# A minibinder at the strand edge of a THUMP domain

The target is the THUMP domain of a probable tRNA sulfurtransferase from Lactobacillus delbrueckii subsp. bulgaricus: EPVNDRLKVVFGIQTYSPVIKTEKSLEAIEKTALELMQATYKAGMTFKVNTRRSDHKFIYDTNQLNQMVADYLYNHMEGLQAEMKHPDMVLLLEIRQDGAYISNQL

The starting design is a minibinder of 63 residues: MYTLEIFEGDKQIAKERSKSLDELLNILRRVIEKVRRRGKYTMLLVALGGEYFFFNVKPLPNQ

Predicted structure:
């Protein structure tokens, strides 16, 4: 991740977040989301899944993806708490024509 | 050789190529400053050197 090292020097962590591109399948999205959350989550933190779609032909809409990914995370992580107004963490998911783009933002 | 691509939703708002990563970082900085003047939060997807980043660009305060 040498580009990320350069961005940290120029912009700092609060300006941007690294993104993982994965396949446009629920399985790949859920697996990637779990990996990101497990790497950053601390017990007692609250979270929200926020999905955007620039590919409007994708089979799941924004509400479906938010719910399914959150449910998956709940089933695989202890002590997870949802908060829609003032979450400690936001899992950002963008569905594009060429892939799913996932990031975990504090 | 590096490529910088910047997207706002499905719109590509910049694409540049350079052998200098510093040059592309300067271009990115200038694009972000231009976007900040829009007066609203803007989420950008930035592809640089094969890596991806979300930038949540905070607007400049109203005058």
């Amino acid at each position: 991740e040498p580009v990320n090292d350069r961005l940290k020097v120029v912009f700092g962590i609060q300006t941007y977040s690294p993104v993982i591109k994965t396949e446009k399948s629920l399985e790949a999205i859920e697996k990637t989301a779990l990996e990101l959350m497990q790497a950053t989550y601390k017990a007692g933190m609250t979270f929200k899944v926020n999905t955007r779609r620039s590919d409007h032909k994708f089979i799941y809409d924004t509400n479906q993806l938010n719910q399914m990914v959150a449910d998956y995370l709940y089933n695989h992580m202890e002590g997870l708490q949802a908060e829609m107004k003032h979450p400690d963490m936001v899992l950002l998911l963008e569905i594009r024509q060429d892939g799913a783009y996932i990031s975990n933002q504090l | 050789m590096y490529t910088l691509e910047i997207f706002e939703g499905d719109k590509q708002i910049a694409k540049e190529r350079s052998k200098s990563l510093d040059e592309l970082l300067n271009i990115l900085r200038r694009v972000i400053e231009k976007v900040r003047r829009r007066g609203k939060y803007t989420m950008l997807l930035v592809a640089l050197g094969g890596e991806y980043f979300f930038f949540n660009v905070k607007p400049l305060p109203n005058q």

The site consists of a β-sheet, a neighbouring helix and the loop between them. The binder's fourth strand pairs with the sheet edge through backbone hydrogen bonds to target S17 and V19. On one side of this junction, binder L45, Y52 and F54 meet a surface that includes target V19 and Y101. On the other, binder F53, F55 and the first helix face target V3, R6, L7, F11 and Y16.

All structures here are predictions, and each effect on binding is computed from the modelled interface rather than measured. Each round mutates the parent, the best design up to that point. Residues belong to the binder unless labelled as the target's.

## The paired sheets

Round 1 makes L45G, and predicted binding is far weaker. In the parent, this third-strand leucine rests against target R96 and Y101; with glycine, the binder cannot be placed reliably on the target. Losing the side chain probably costs both packing and strand stability, since glycine makes a backbone more flexible.

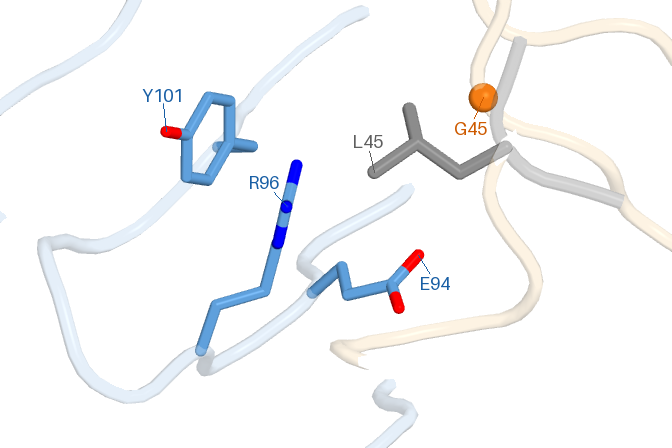
L45G beside target E94, R96 and Y101, with the old side chain in gray, the new residue in orange and the target's residues in blue. Here and below, any dashes link polar atoms that lie close in one sampled model; the text goes by what most predictions agree on, which may be fewer bonds.

With Y52H in round 2, predicted affinity falls. Histidine preserves the fourth strand's backbone bond to target V19 and still touches target V19 and Y101, but it loses target K21. Although F53 picks up target S17, the smaller, more polar ring seems to cover this patch less well than tyrosine.

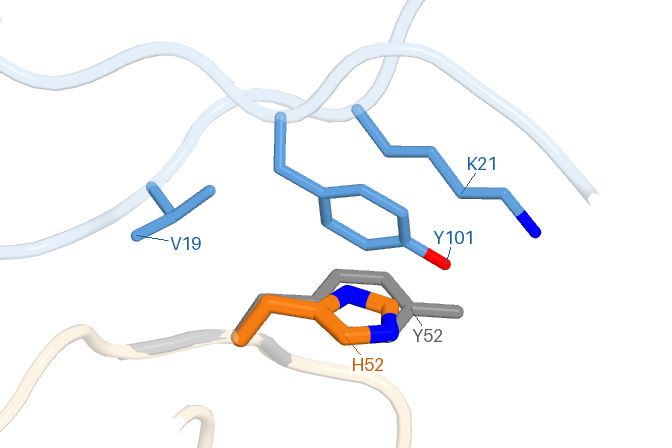
Y52H with target V19, K21 and Y101.

Round 3 introduces F54P, and computed binding goes down sharply. F54 bonds through its backbone to target S17 and lays its ring against target V19, L92, E94, Y101 and S103. The mutant yields no dependable model of the complex. Proline has neither an amide hydrogen nor an aromatic ring, so it likely disrupts strand pairing and packing together.

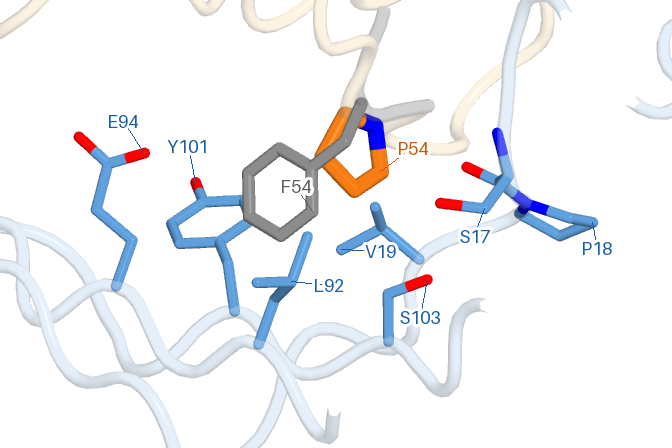
F54P, laid onto the parent's pose, among target S17, P18, V19, L92, E94, Y101 and S103.

F54Y, in round 4, leaves predicted binding about the same. Tyrosine keeps the backbone bond and forms a hydrogen bond to target E94, but no longer lies against target Y101. Elsewhere, F7 loses target R96 and M43 loses target R52. The new polar bond may simply offset the lost packing, and the starting design remains the parent.

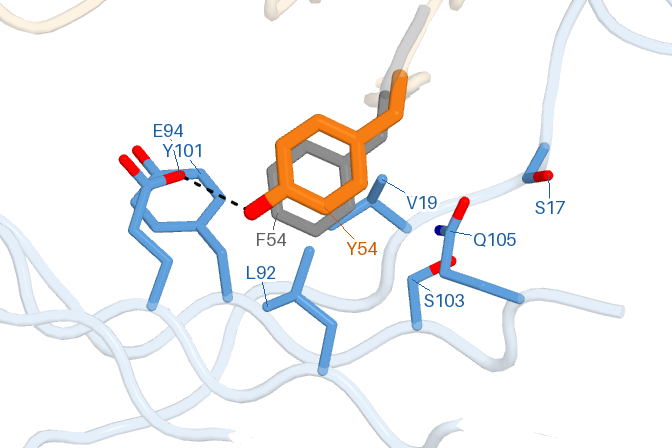
F54Y surrounded by target S17, V19, L92, E94, Y101, S103 and Q105.

## Facing the target's helix and loop

Round 5 makes F55V, and predicted affinity rises. On the fourth strand, phenylalanine touches target F11, T15 and Y16, whereas valine sits against target I13 and Y16. L28 loses target F11, but I32 and R36 now reach target G12, and Y41 reaches target Q14. Valine suits a β-strand, and its smaller size may let the surrounding binder settle against the target's loop. This design becomes the parent.

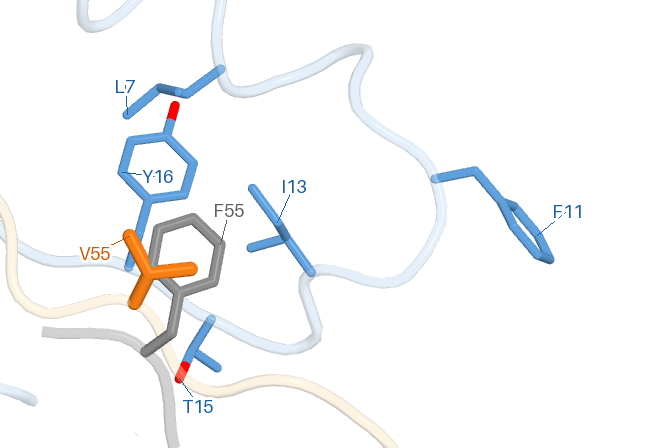
F55V near target L7, F11, I13, T15 and Y16.

Round 6 combines R36V/V55F, and predicted binding is weaker. Valine at helix position 36 loses the arginine's contact with target G12, while the restored phenylalanine meets target L7 and Y16. Also gone are the contacts of I32 with target G12, Y41 with target Q14 and D10 with target S54. Round 5 suggests that bulk at 55 contributes, though the share due to R36V is unknown.

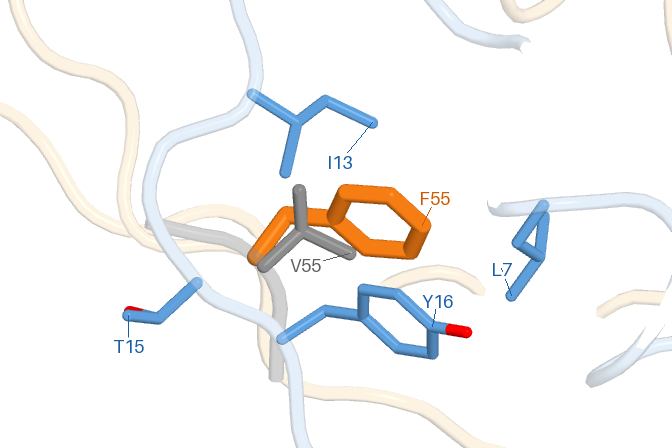
V55F near target L7, I13, T15 and Y16.

Computed binding goes up with L25F/E33Q in round 7. Both mutations lie in the binder's first helix. L25 touches only target R6, while F25 spreads across target V3, R6 and L7. E33 has no stable partner, while Q33 hydrogen-bonds to the backbone of target F11.

A broad ring suits this largely aliphatic surface, and glutamine can donate a hydrogen bond where glutamate cannot, so either mutation could account for the gain. It comes even though R29 now lies near the similarly charged target R6 and N56 loses a hydrogen bond to target T15. Both mutations join V55 in the new parent.

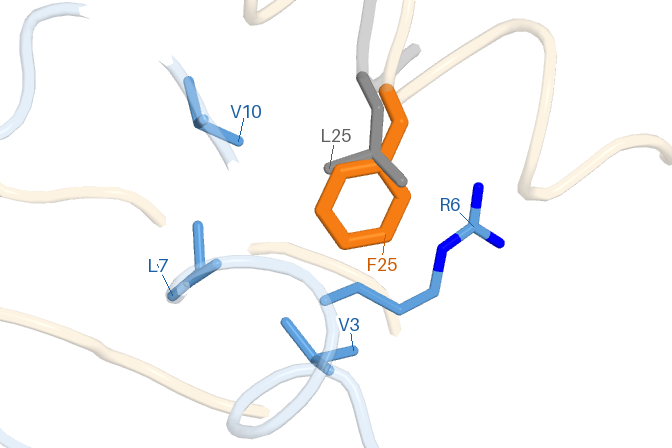
L25F against target V3, R6, L7 and V10.

## The binder's loops and helix surface

Round 8 pairs Y2K/K58I, with no appreciable change in predicted affinity. Position 2, on the first strand, makes no lasting contact as either residue. In a binder loop, I58 retains the lysine's backbone bond to target G12 and adds packing against target G12, I13 and Q14. Further contacts appear, F25 with target V10, M43 with target L92 and N56 with target T15, yet these additions bring no clear benefit. Neither mutation is kept.

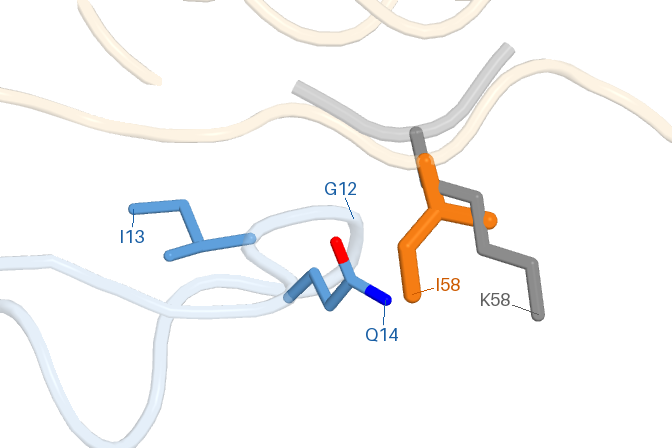
K58I alongside target G12, I13 and Q14.

In round 9, I32V leaves computed binding level. Both residues touch target G12 from the binder's helix, so the extra carbon of isoleucine appears dispensable. The parent keeps I32.

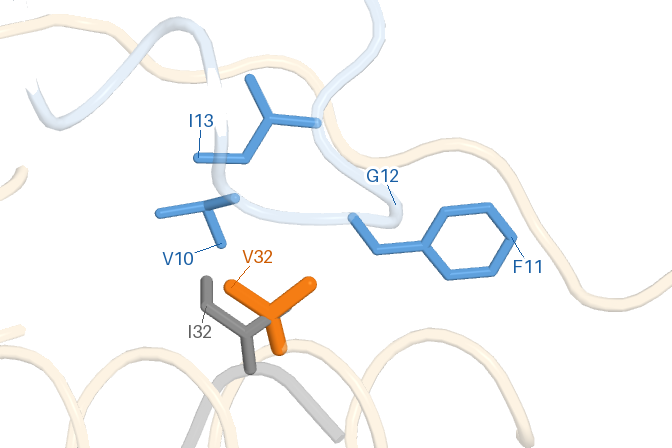
I32V facing target V10, F11, G12 and I13.

Predicted binding holds steady with K34R in round 10. Neither side chain engages the target from this helix position, and the positive charge is conserved. The mutation is not carried forward.

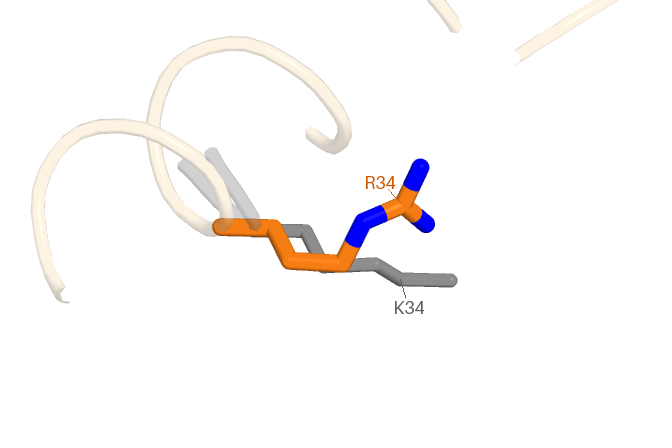
K34R, with no target residue near enough to be drawn.

Round 11 tries Y41P, and predicted affinity hardly moves. This loop residue gives up its contact with target Q14, while the F25, M43 and N56 contacts seen in round 8 reappear. They may compensate, or the tyrosine may contribute little. Proline is tolerated in this loop, unlike at strand position 54, but the parent stays as it is.

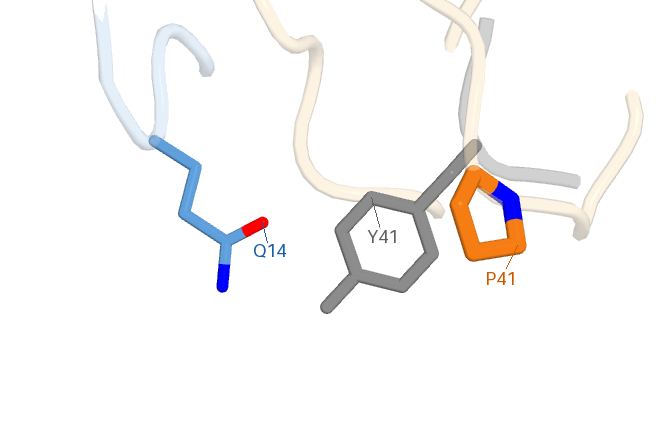
Y41P next to target Q14.

D10P/N26D, in round 12, makes little difference to computed binding. Loop residue D10 only grazes target S54 and R96, and proline sits more fully against target S54. Helix position 26 has no regular target partner before or after. The added contact seems too minor to matter, and the pair is set aside.

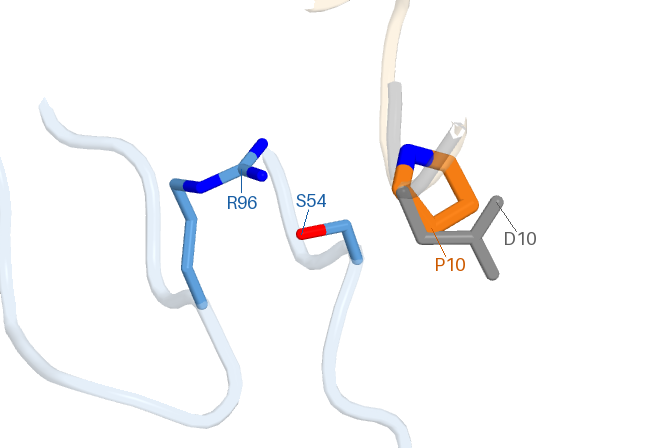
D10P with target S54 and R96.

## Along the target's helix and strand edge

Round 13 brings L48I/K58I, and predicted binding is essentially unchanged. On the third strand, isoleucine only brushes target V3, which leucine contacts more fully. I58 keeps the backbone bond to target G12 and adds contact with target Q14, and N56 gains a hydrogen bond to target T15. As in round 8, extra packing at 58 comes without a net gain, and the parent is retained.

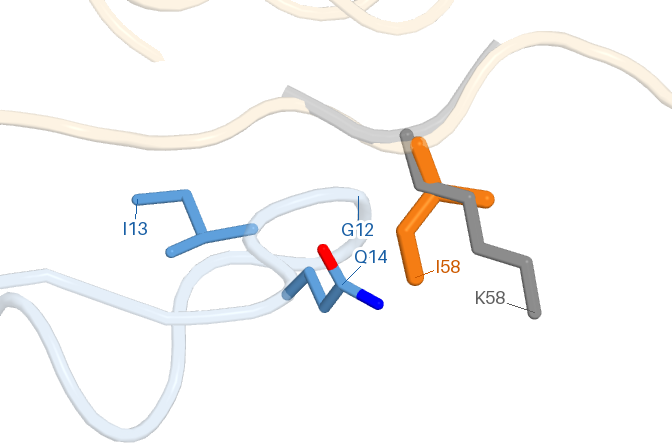
K58I beside target G12, I13 and Q14.

With L21Y/F25D in round 14, predicted affinity falls. In the binder's helix, L21 just skims target R6, whereas Y21 lies against target V3 and R6. D25 forms a salt bridge to target R6 but loses the phenylalanine's contacts with target V3 and L7. R29 and I32 gain target V10, and R29 no longer crowds the charge of target R6.

A plausible reading is that these gains cannot repay the cost of replacing a ring with a carboxylate beside hydrophobic residues. The mutations are not separated, however, so Y21 may share responsibility.

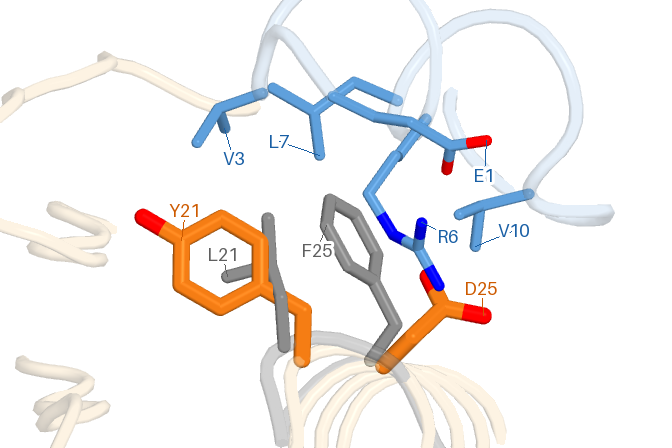
F25D and L21Y with target E1, V3, R6, L7 and V10.

Round 15 takes N26D alone, and computed binding stays about where it was. F25 gains target V10, but position 26 itself again makes no persistent contact, which fits its tolerance of a new charge. The parent keeps asparagine.

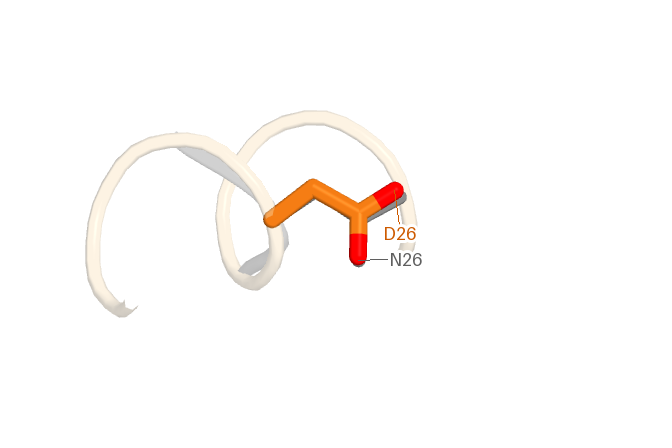
N26D, with no target residue within drawing distance.

L48I by itself, in round 16, has no clear effect on predicted affinity. Contact with target V3 loosens as it does in round 13, suggesting that a close fit here contributes little. Leucine stays.

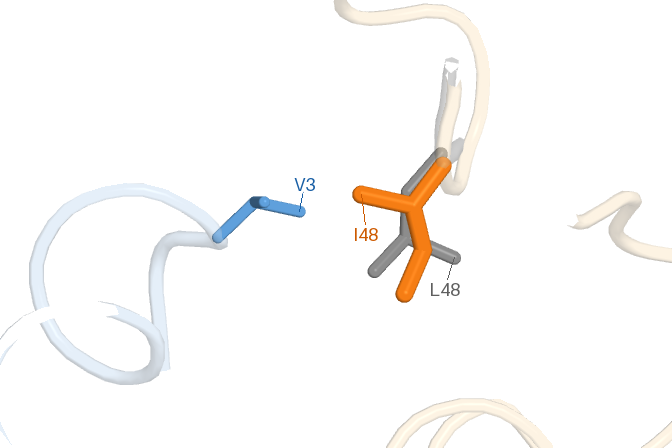
L48I near target V3.

Round 17 combines V55T/K58L, and computed binding goes down. T55 touches target I13 and Y16 just as valine does, while L58 keeps the backbone bond to target G12 and adds target Q14. F25, I32 and N56 also gain contacts, with target V10, I13 and T15 respectively, so the contacts alone do not explain the decline.

Threonine resembles valine in shape but puts a hydroxyl beside largely nonpolar side chains, where shedding water may be costly. The tolerance of isoleucine at 58 points toward V55T as the cause, although K58L is never tested alone.

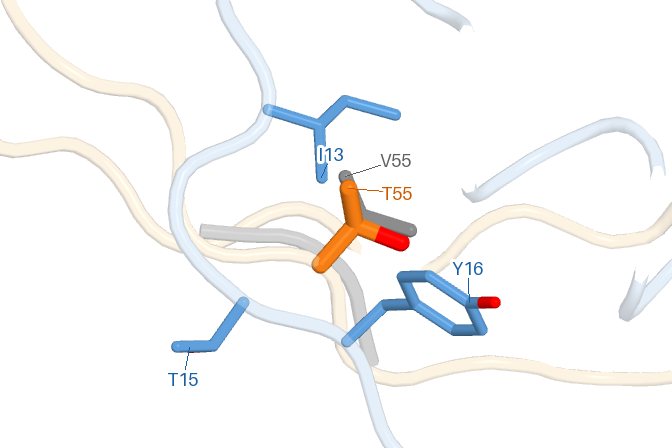
V55T against target I13, T15 and Y16.

In round 18, Y41R gives predicted binding comparable to the parent's. Arginine loses the contact with target Q14, while F25 gains target V10 and N56 bonds to target T15. Together with round 11, this suggests that the loop does not depend on its tyrosine. The mutation is not adopted.

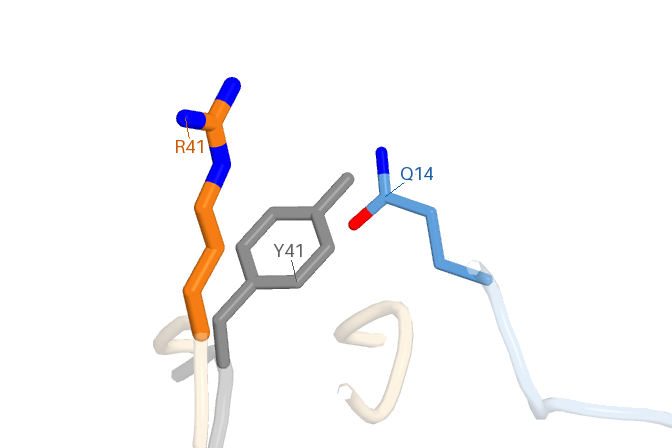
Y41R beside target Q14.

## The interface as a whole

The best design comes from round 7 and carries L25F/E33Q/F55V, with predicted binding far stronger than at the start: MYTLEIFEGDKQIAKERSKSLDELFNILRRVIQKVRRRGKYTMLLVALGGEYFFVNVKPLPNQ

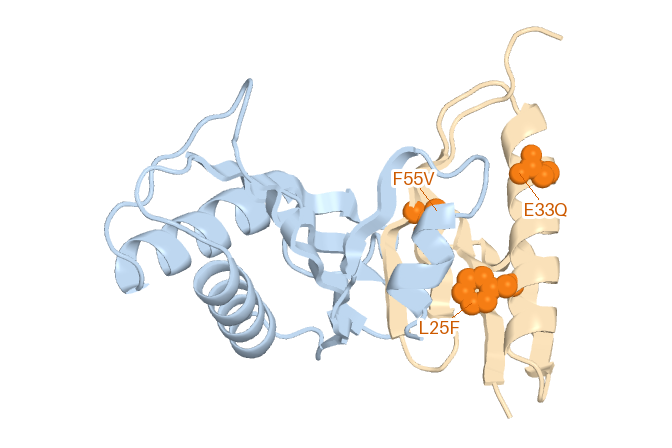
The final complex, with the target in pale blue, the binder in pale orange and the side chains that differ from the start as orange spheres.

The predictions favor a binder that extends the target's sheet, with backbone bonds from Y52 to target V19, F54 to target S17, N56 to target Q14 and T15, and K58 to target G12. Large side chains cover this junction. Tyrosine is preferred to histidine at 52, phenylalanine or tyrosine serves at 54, and L45 lies over target R96 and Y101. F53 spans the target's helix and strand, though its importance is untested.

Position 55 is best served by a compact, nonpolar valine. In the helix, the models favor F25 and Q33 as a pair, with a ring over target V3, R6 and L7 and an amide at the backbone of target F11. Positions 2, 10, 26, 32, 34, 41 and 48 accept the substitutions tried, as 58 accepts isoleucine, without a predicted gain.

The predictions argue most strongly against glycine at 45 and proline at 54. They also disfavor phenylalanine at 55 and, less certainly because the mutations come in pairs, threonine at 55 and aspartate at 25.